# Mutating a nanobody against the chaperone DnaJ

Target, molecular chaperone DnaJ from an unclassified Thalassotalea (possibly one domain of it): MKKLIPIPLLFSCVIPICFANNSIGFDSVADALSSLKEKQGTSFRTYSGWTVVNYTEDNYFVLWSFTPKSHAAHPSAIKRVLIENGNRFFINSSTLCQAEQQACEQLKTQIRNSNNDIYKVMDGDLSG

Starting nanobody (VHH): QVQLVESGGGLVQAGGTLKLSCAASGSNYIFLVMAWYRQAPGKQRELVASISVLGRTYYADSVKGRFTISKDNAENTLYLRMNSLKPEDTAVYYCKAADFESDEFVDYWGQGTQVTVSS

Predicted complex (target, then binder):
């Protein structure tokens, strides 16, 4: 009576899109959103299907944007950290885009443009 | 939708003090900028004071040293403390909040509160 011993299969991940990317501090858009839902002191809002989450932390302001299902780059998460250092204002932005490359590149352009608009509001619109 | 509600206006004699409040309706929204504007009869609406989400303040020259803007993030309420009031400060005072909505800005305005300074 021969016993067949199953050979353990070594599974190696050979997926070109499998990244250890922590630019937003999470491995997926879903994980980021779930974590923010459990975070105290956050403001959640939906605008045109986007989920926007913001909060303050020490001397900086964090603004998260999550694409709606209708967006070509869905799912994507954008983290903006707004920092004042002396008399200067900075935006550190990070993006996790889990869509096709062309859609992700168009999203990068959209983010750059909206970051410029944030700079205008923070530095120019109110300084009179 | 975000709604801004001003309160604390009224009639006061010159040299008096008022404190205006602006409450955002039912939300934990954190705005990039909040501001007080005023409009006197026959004049254009003018910026009085502003405060950014990071706490940077601006004051119009006509009110600098007399008015203080502040924000309570926990209550989501903007304040304007007005000292040494003058008849020239008579106006309707409006609260404004600037918010970032994904890829555009949205301005919210309150309905205004009347401040009248008698001589």
């Amino acid at each position: 009576m021969k016993k067949l011993i199953p050979i353990p299969l070594l599974f190696s991940c050979v997926i070109p899109i499998c990244f250890a990317n922590n630019s937003i501090g999470f491995d997926s858009v879903a994980d980021a959103l779930s974590s923010l839902k459990e975070k105290q002191g956050t403001s959640f809002r939906t605008y045109s299907g986007w989920t926007v989450v913001n909060y303050t932390e020490d001397n900086y302001f964090v603004l998260w944007s999550f694409t709606p299902k209708s967006h070509a780059a869905h799912p994507s998460a954008i983290k903006r950290v707004l920092i004042e250092n002396g008399n200067r204002f900075f935006i550190n932005s990070s993006t996790l885009c889990q869509a096709e490359q062309q859609a992700c590149e168009q999203l990068k352009t959209q983010i750059r443009n909206s970051n410029n608009d944030i700079y205008k509001v923070m530095d120019g619109d109110l300084s009179g | 939708q975000v709604q801004l509600v001003e309160s604390g206006g009224g009639l006061v004699q010159a040299g008096g003090t008022l404190k205006l409040s602006c409450a955002a309706s039912g939300s934990n929204y954190i705005f990039l900028v909040m501001a007080w504007y005023r409009q006197a009869p026959g004049k254009q609406r003018e910026l009085v004071a502003s405060i950014s989400v990071l706490g940077r303040t601006y004051y119009a020259d006509s009110v600098k040293g007399r008015f203080t803007i502040s924000k309570d993030n926990a209550e989501n309420t903007l304040y304007l403390r007005m000292n040494s009031l003058k008849p020239e400060d008579t106006a309707v005072y409006y609260c404004k909040a600037a918010d970032f909505e994904s890829d555009e800005f949205v301005d919210y305005w309150g309905q205004g509160t009347q401040v009248t300074v008698s001589s």

The site combined target strands, bearing Arg45, Tyr47, Trp50, Phe61 and Arg80, with a helical stretch from Gln110 to Asp125. The binder's CDR1 lay near target Arg45 and Phe61, CDR2 near Glu84 and Phe89, and CDR3 across both strands and helix. Residues are numbered sequentially along each chain, without an antibody scheme.

All structures and binding effects here are computed predictions, and none was measured experimentally.

## Ile30Val + Asp103Glu

Ile30Val + Asp103Glu outperformed the starting nanobody in silico and became the best design so far. Binder Asp103 had reached only target Gln110. The longer Glu103 formed a salt bridge with target Arg80, hydrogen-bonded to Ser114 and lay against Trp50 and Gln110. In CDR1, Val30 kept target Phe61 but lost Asn54 and Tyr55. The acid's extra reach was the likelier benefit, although neither mutation was tested alone.

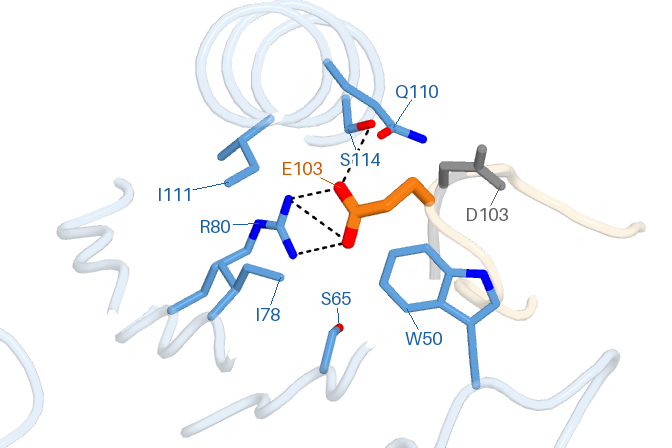
Asp103Glu near target Trp50, Arg80, Gln110 and Ser114, with the old side chain gray, the new one orange and target residues blue. In every panel, a dashed line is a polar contact in that particular model; the text follows the consensus of the predictions, so the two can differ.

## Ser52Phe + Arg56Tyr

Ser52Phe + Arg56Tyr was predicted to bind worse than the best design so far. In CDR2, Phe52 added target Leu82 and Phe89 to the serine's contact with Met122. Tyr56 also met Phe89, but gave up the arginine's salt bridge to target Asp123 and hydrogen bond to the Asn87 backbone. The added hydrophobic contact may not have repaid those polar losses, or the two rings may have crowded each other.

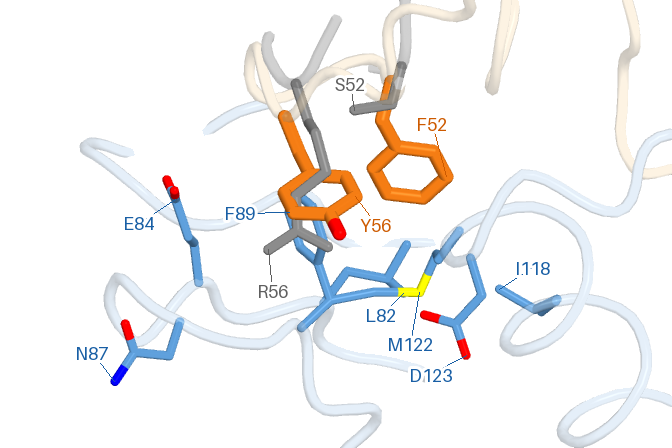
Ser52Phe and Arg56Tyr beside target Leu82, Asn87, Phe89, Met122 and Asp123.

## Ser102Glu

Ser102Glu performed about the same in silico and was not kept. Binder Ser102 had touched target Trp50. Glutamate preserved this, hydrogen-bonded to target Ser65 and Ser114, and paired with Arg80. The binder's Glu103 already engaged Arg80, so a second acid may have been redundant.

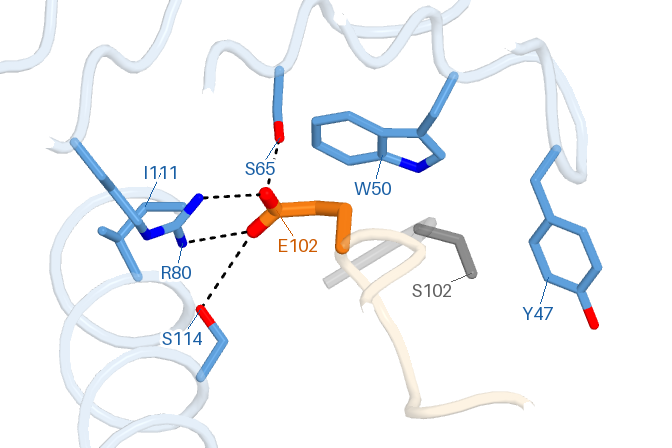
Ser102Glu among target Trp50, Ser65, Arg80 and Ser114.

## Leu54Val + Ser102Arg

With Leu54Val + Ser102Arg, predicted binding was essentially unchanged, and the pair was dropped. The binder's shorter Val54 lost target Ile83 but retained Leu82, Glu84, Phe89 and Met122. Arg102 extended beyond target Trp50 to Tyr47 and Ser48. Both mutations seemed tolerated, though opposing effects could have cancelled.

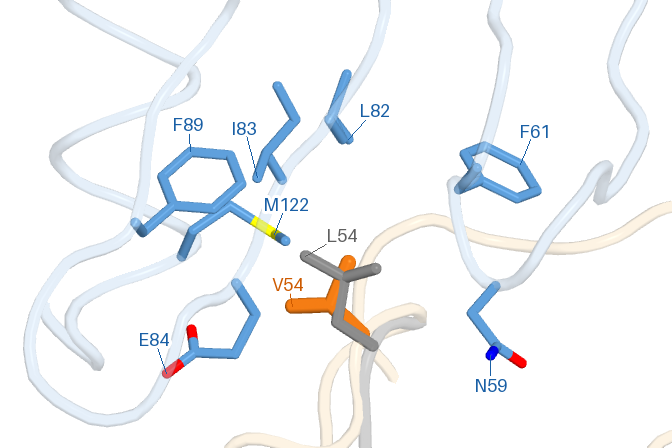
Leu54Val facing target Leu82, Ile83, Glu84, Phe89 and Met122.

## Ala98Asp

Ala98Asp underperformed the best design so far by a wide margin in silico. Binder Ala98 had only grazed target Val121, and the aspartate only grazed Ile118. The nanobody shifted on the target, gaining CDR1 contacts around Arg45 and Tyr47, while binder Asp99 lost its salt bridge to Arg45 and Leu54 left target Phe89. Placing a new acid directly beside Asp99 may have unsettled CDR3 in this sequence.

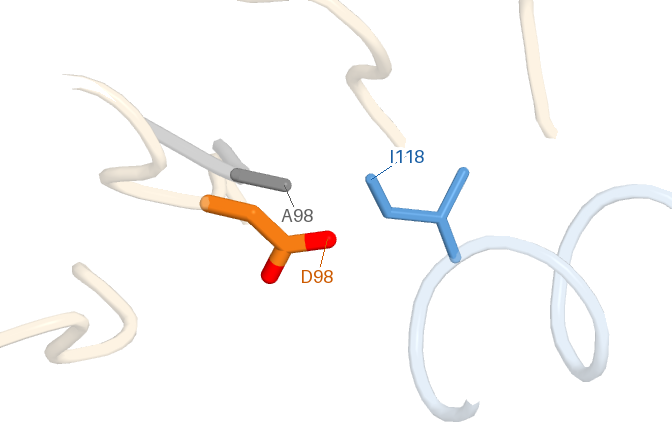
Ala98Asp near target Ile118, with the old binder laid onto the new pose.

## Phe105Val

Phe105Val was predicted to bind better and was carried forward. Like the phenylalanine, binder Val105 rested against Asp117, Ile118 and Val121 of the target helix. Elsewhere, binder Leu47, Leu54 and Tyr58 gained contacts with target Asp125, Tyr60 and Leu126, respectively. A compact hydrophobic side chain covered the same patch and perhaps let the nanobody settle more comfortably.

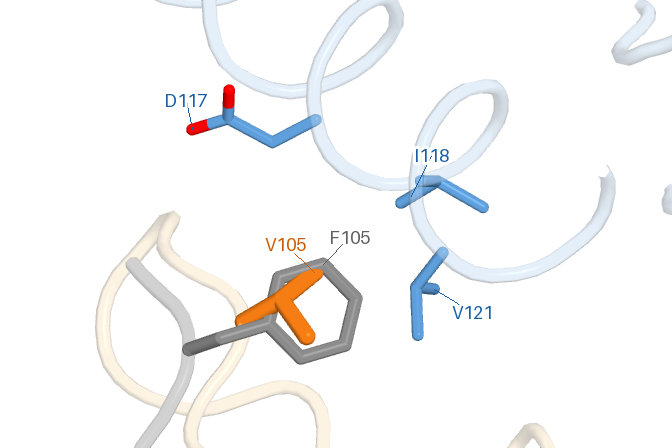
Phe105Val against target Asp117, Ile118 and Val121.

## Tyr29Glu + Ser52Arg

Tyr29Glu + Ser52Arg made no clear difference in silico, so the best design so far stood. Binder Glu29 turned the tyrosine's contact with target Arg45 into a salt bridge and hydrogen-bonded to Tyr47. Arg52 replaced the serine's hydrogen bond to target Glu84 with salt bridges to Glu84 and Asp123, also touching Met122 and Leu126. Against these gains, binder Asn28 lost its backbone hydrogen bond to target Ser43, and Leu54 lost Ile83.

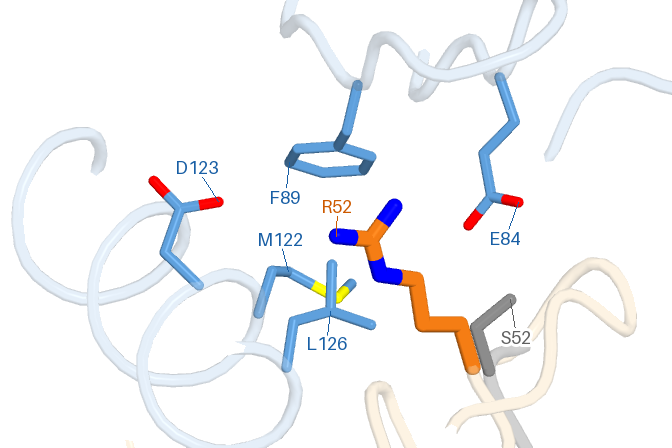
Ser52Arg near target Glu84, Met122, Asp123 and Leu126.

## Tyr29Glu

Tyr29Glu alone also left predicted binding about level and was not retained. The binder's glutamate again paired with target Arg45 and hydrogen-bonded to Tyr47, where tyrosine had simply leaned on Arg45. The cost of removing water from charged groups may have offset the new bonds. The result also suggested that Ser52Arg had added little.

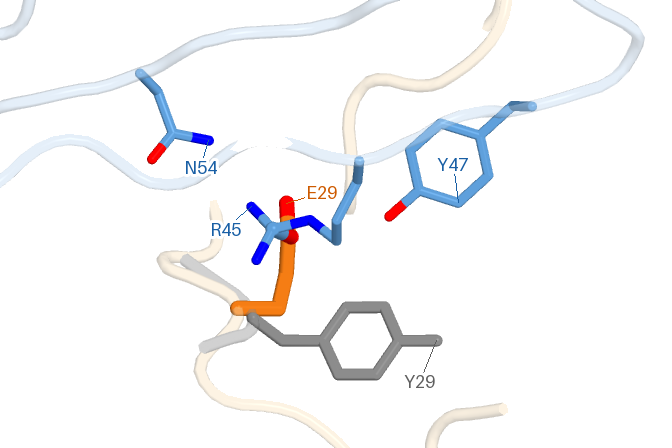
Tyr29Glu beside target Arg45 and Tyr47.

## Ser102Asn

Ser102Asn matched the best design so far in silico without replacing it. Binder Asn102 kept the serine's contacts with target Tyr47 and Trp50 and added Ser48, while binder Asp99 lost its salt bridge to Arg45. With acidic, basic and neutral replacements all appearing in level designs, position 102 looked permissive toward polar residues.

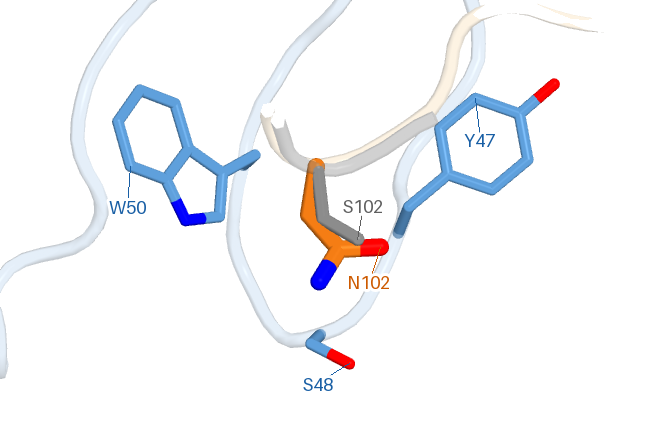
Ser102Asn next to target Tyr47, Ser48 and Trp50.

## Leu54Lys + Glu103Ser

Leu54Lys + Glu103Ser was predicted to bind far worse. Binder Leu54 had nestled against target Tyr60, Phe61, Leu82, Ile83 and Glu84, whereas lysine touched only Asn59 and Glu84. Ser103 reached only target Gln110, giving up the glutamate's Arg80 salt bridge, Trp50 contact and hydrogen bonds to Ser65 and Ser114. A hydrophobic anchor and a polar one disappeared together, so the loss could not be assigned to either alone.

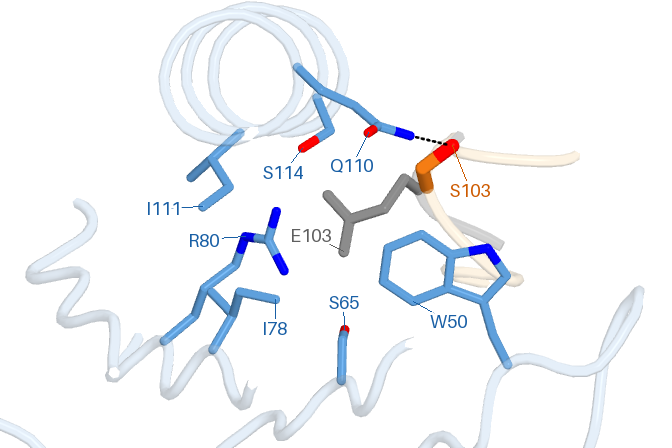
Glu103Ser among target Trp50, Ser65, Arg80, Gln110 and Ser114.

## Ala98Asp + Asp99Ile

Ala98Asp + Asp99Ile outperformed the best design so far in silico and took its place. Binder Asp98 touched target Val121 more fully than alanine had. Ile99 only brushed target Tyr47, losing the aspartate's hydrogen bond to it and the salt bridge to Arg45. In CDR1, Tyr29 now hydrogen-bonded to target Arg45, and Asn28 exchanged a hydrogen bond with Ser43 for one with the Phe44 backbone.

The local contacts did not readily explain the gain. Ala98Asp had fared badly beside Asp99, so moving the acid may have suited the loop better than doubling it. However, Phe105Val had been added since, and Asp99Ile was never tested alone.

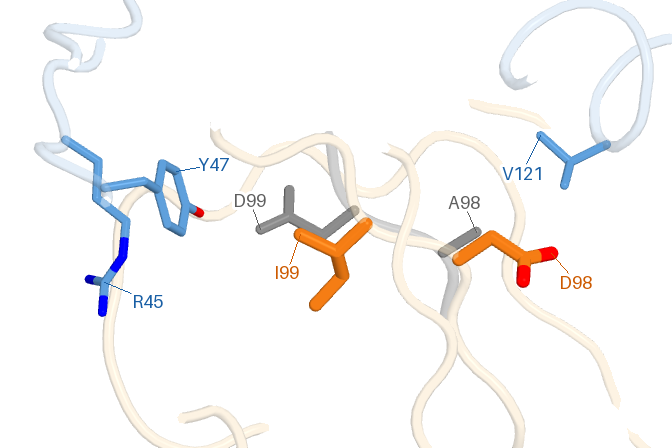
Ala98Asp and Asp99Ile near target Arg45, Tyr47 and Val121.

## Asn28Met + Ile99Tyr

Asn28Met + Ile99Tyr underperformed heavily in silico. Binder Asn28 had lain against target Ser43 and Phe44 and hydrogen-bonded to the Phe44 backbone; Met28 made only a backbone hydrogen bond to Arg45. Tyr99 engaged target Tyr47 more closely than isoleucine had, including a hydrogen bond. The pose shifted, however, and binder Tyr29 and Arg56 lost hydrogen bonds to target Arg45 and Gly86, respectively. Either the missing amide or the bulkier ring could have displaced the nanobody.

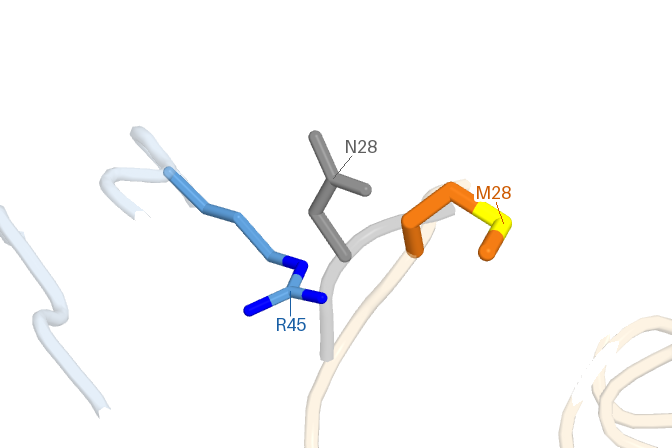
Asn28Met near target Arg45, with the old binder laid onto the new pose.

## Val30Arg + Ser52Gly

Predicted binding was worse with Val30Arg + Ser52Gly. Binder Arg30 kept the valine's contacts with target Asn54 and Phe61 but lost Leu63. Gly52 had no stable contact where serine had met target Met122, and binder Leu54 also lost Met122. A charge may have suited the Phe61 and Leu63 patch poorly, or glycine may have loosened CDR2.

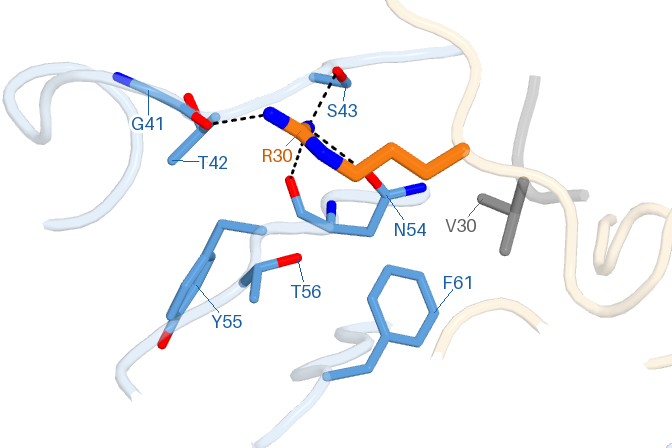
Val30Arg near target Asn54 and Phe61.

## Leu32Tyr + Leu54Phe

Leu32Tyr + Leu54Phe was predicted to bind much worse than the best design so far. Binder Tyr32 kept target Ile118 but exchanged Val121 for Phe61 and Met122. Phe54 retained most of the leucine's partners, gaining target Tyr60 and losing Met122. Binder Asn28 lost target Ser43 and Phe44, and Val30 lost Leu63. The two larger rings may have been too bulky together, disturbing CDR1 despite new contacts elsewhere.

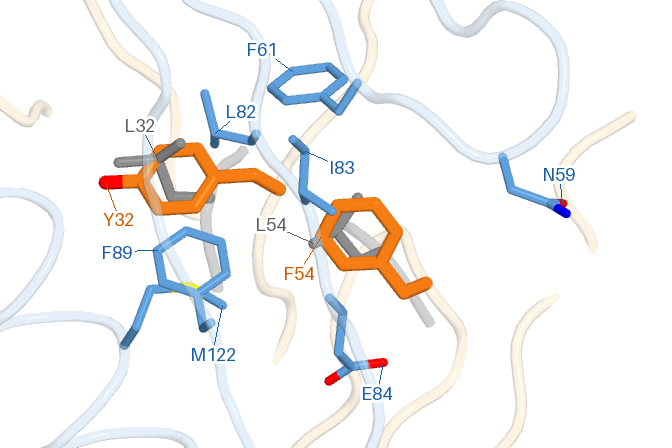
Leu32Tyr and Leu54Phe with target Phe61, Leu82, Phe89 and Met122.

## Tyr58Met

Tyr58Met was neutral in silico and was not adopted. Binder Tyr58 had touched Gly128, the last residue of the target sequence, while methionine found no lasting partner. That peripheral contact apparently contributed little.

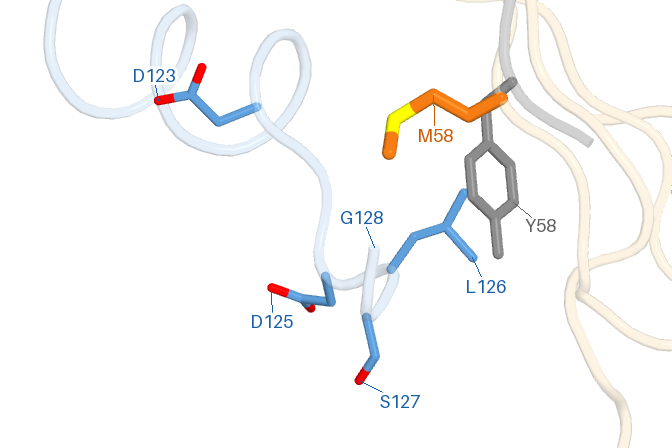
Tyr58Met near target Leu126, Ser127 and Gly128.

## Ser27Tyr + Phe100Trp

Ser27Tyr + Phe100Trp was predicted to bind about as well as the best design so far, which stayed in place. Binder position 27 kept its hydrogen bond to target Arg45, made through the backbone and thus available to either residue. Trp100 retained the phenylalanine's contacts with target Leu63, Arg80 and Ile118 and traded Val52 for Ser114, while binder Glu103 lost packing against Ser114. The larger ring seemed to redistribute contact with no net benefit.

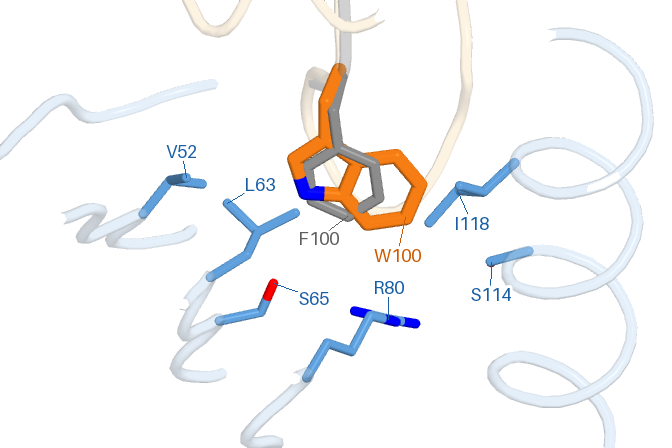
Phe100Trp among target Val52, Leu63, Arg80, Ser114 and Ile118.

## The resulting nanobody

The best design overall carried Ile30Val + Ala98Asp + Asp99Ile + Asp103Glu + Phe105Val. It far outperformed the starting nanobody in silico, and its interface was predicted with confidence.

Final sequence: QVQLVESGGGLVQAGGTLKLSCAASGSNYVFLVMAWYRQAPGKQRELVASISVLGRTYYADSVKGRFTISKDNAENTLYLRMNSLKPEDTAVYYCKADIFESEEVVDYWGQGTQVTVSS

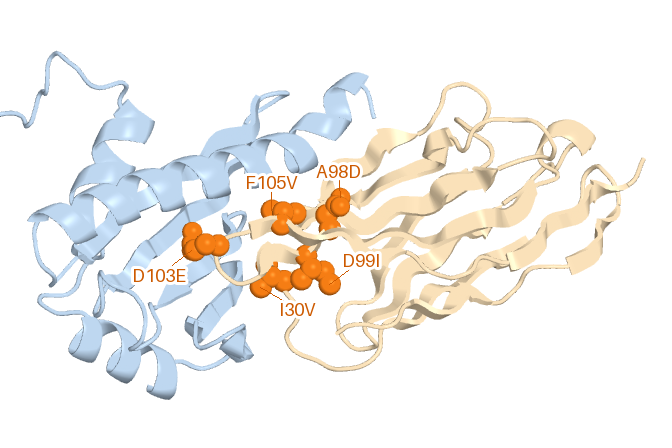
The whole final complex, with the target pale blue, the binder pale orange and side chains that differ from the start as orange spheres.

## What this target wants from a binder

The predictions favored a hydrophobic center with modestly sized side chains. Binder Val105 and Leu32 covered target Ile118 and Val121, and Val30 met Phe61 and Leu63. An aliphatic residue at binder position 54 suited the patch around target Leu82, Phe89 and Met122, while an aromatic at 100 lay between Leu63, Arg80 and Ile118. Of these choices, only valine at 105 was shown to help on its own.

Around that center, the favored design had glutamate at 103, long enough to reach target Arg80, Ser65 and Ser114. Its Arg56 paired with target Glu84, and its Asn28 bonded to the Phe44 backbone. Asp98 was favored together with Ile99, whereas adjacent aspartates at 98 and 99 were strongly disfavored. Binder positions 27, 29, 58 and 102 tolerated the replacements tried, and extra salt bridges from 29, 52 or 102 brought no predicted gain.

The models argued against paired aromatics at binder positions 32 and 54 or at 52 and 56, and against Met28 with Tyr99. They also disfavored charges at the hydrophobic positions 30 and 54, though these came with shortened side chains at 52 and 103, respectively, so each of these cautions applies to the combination tested.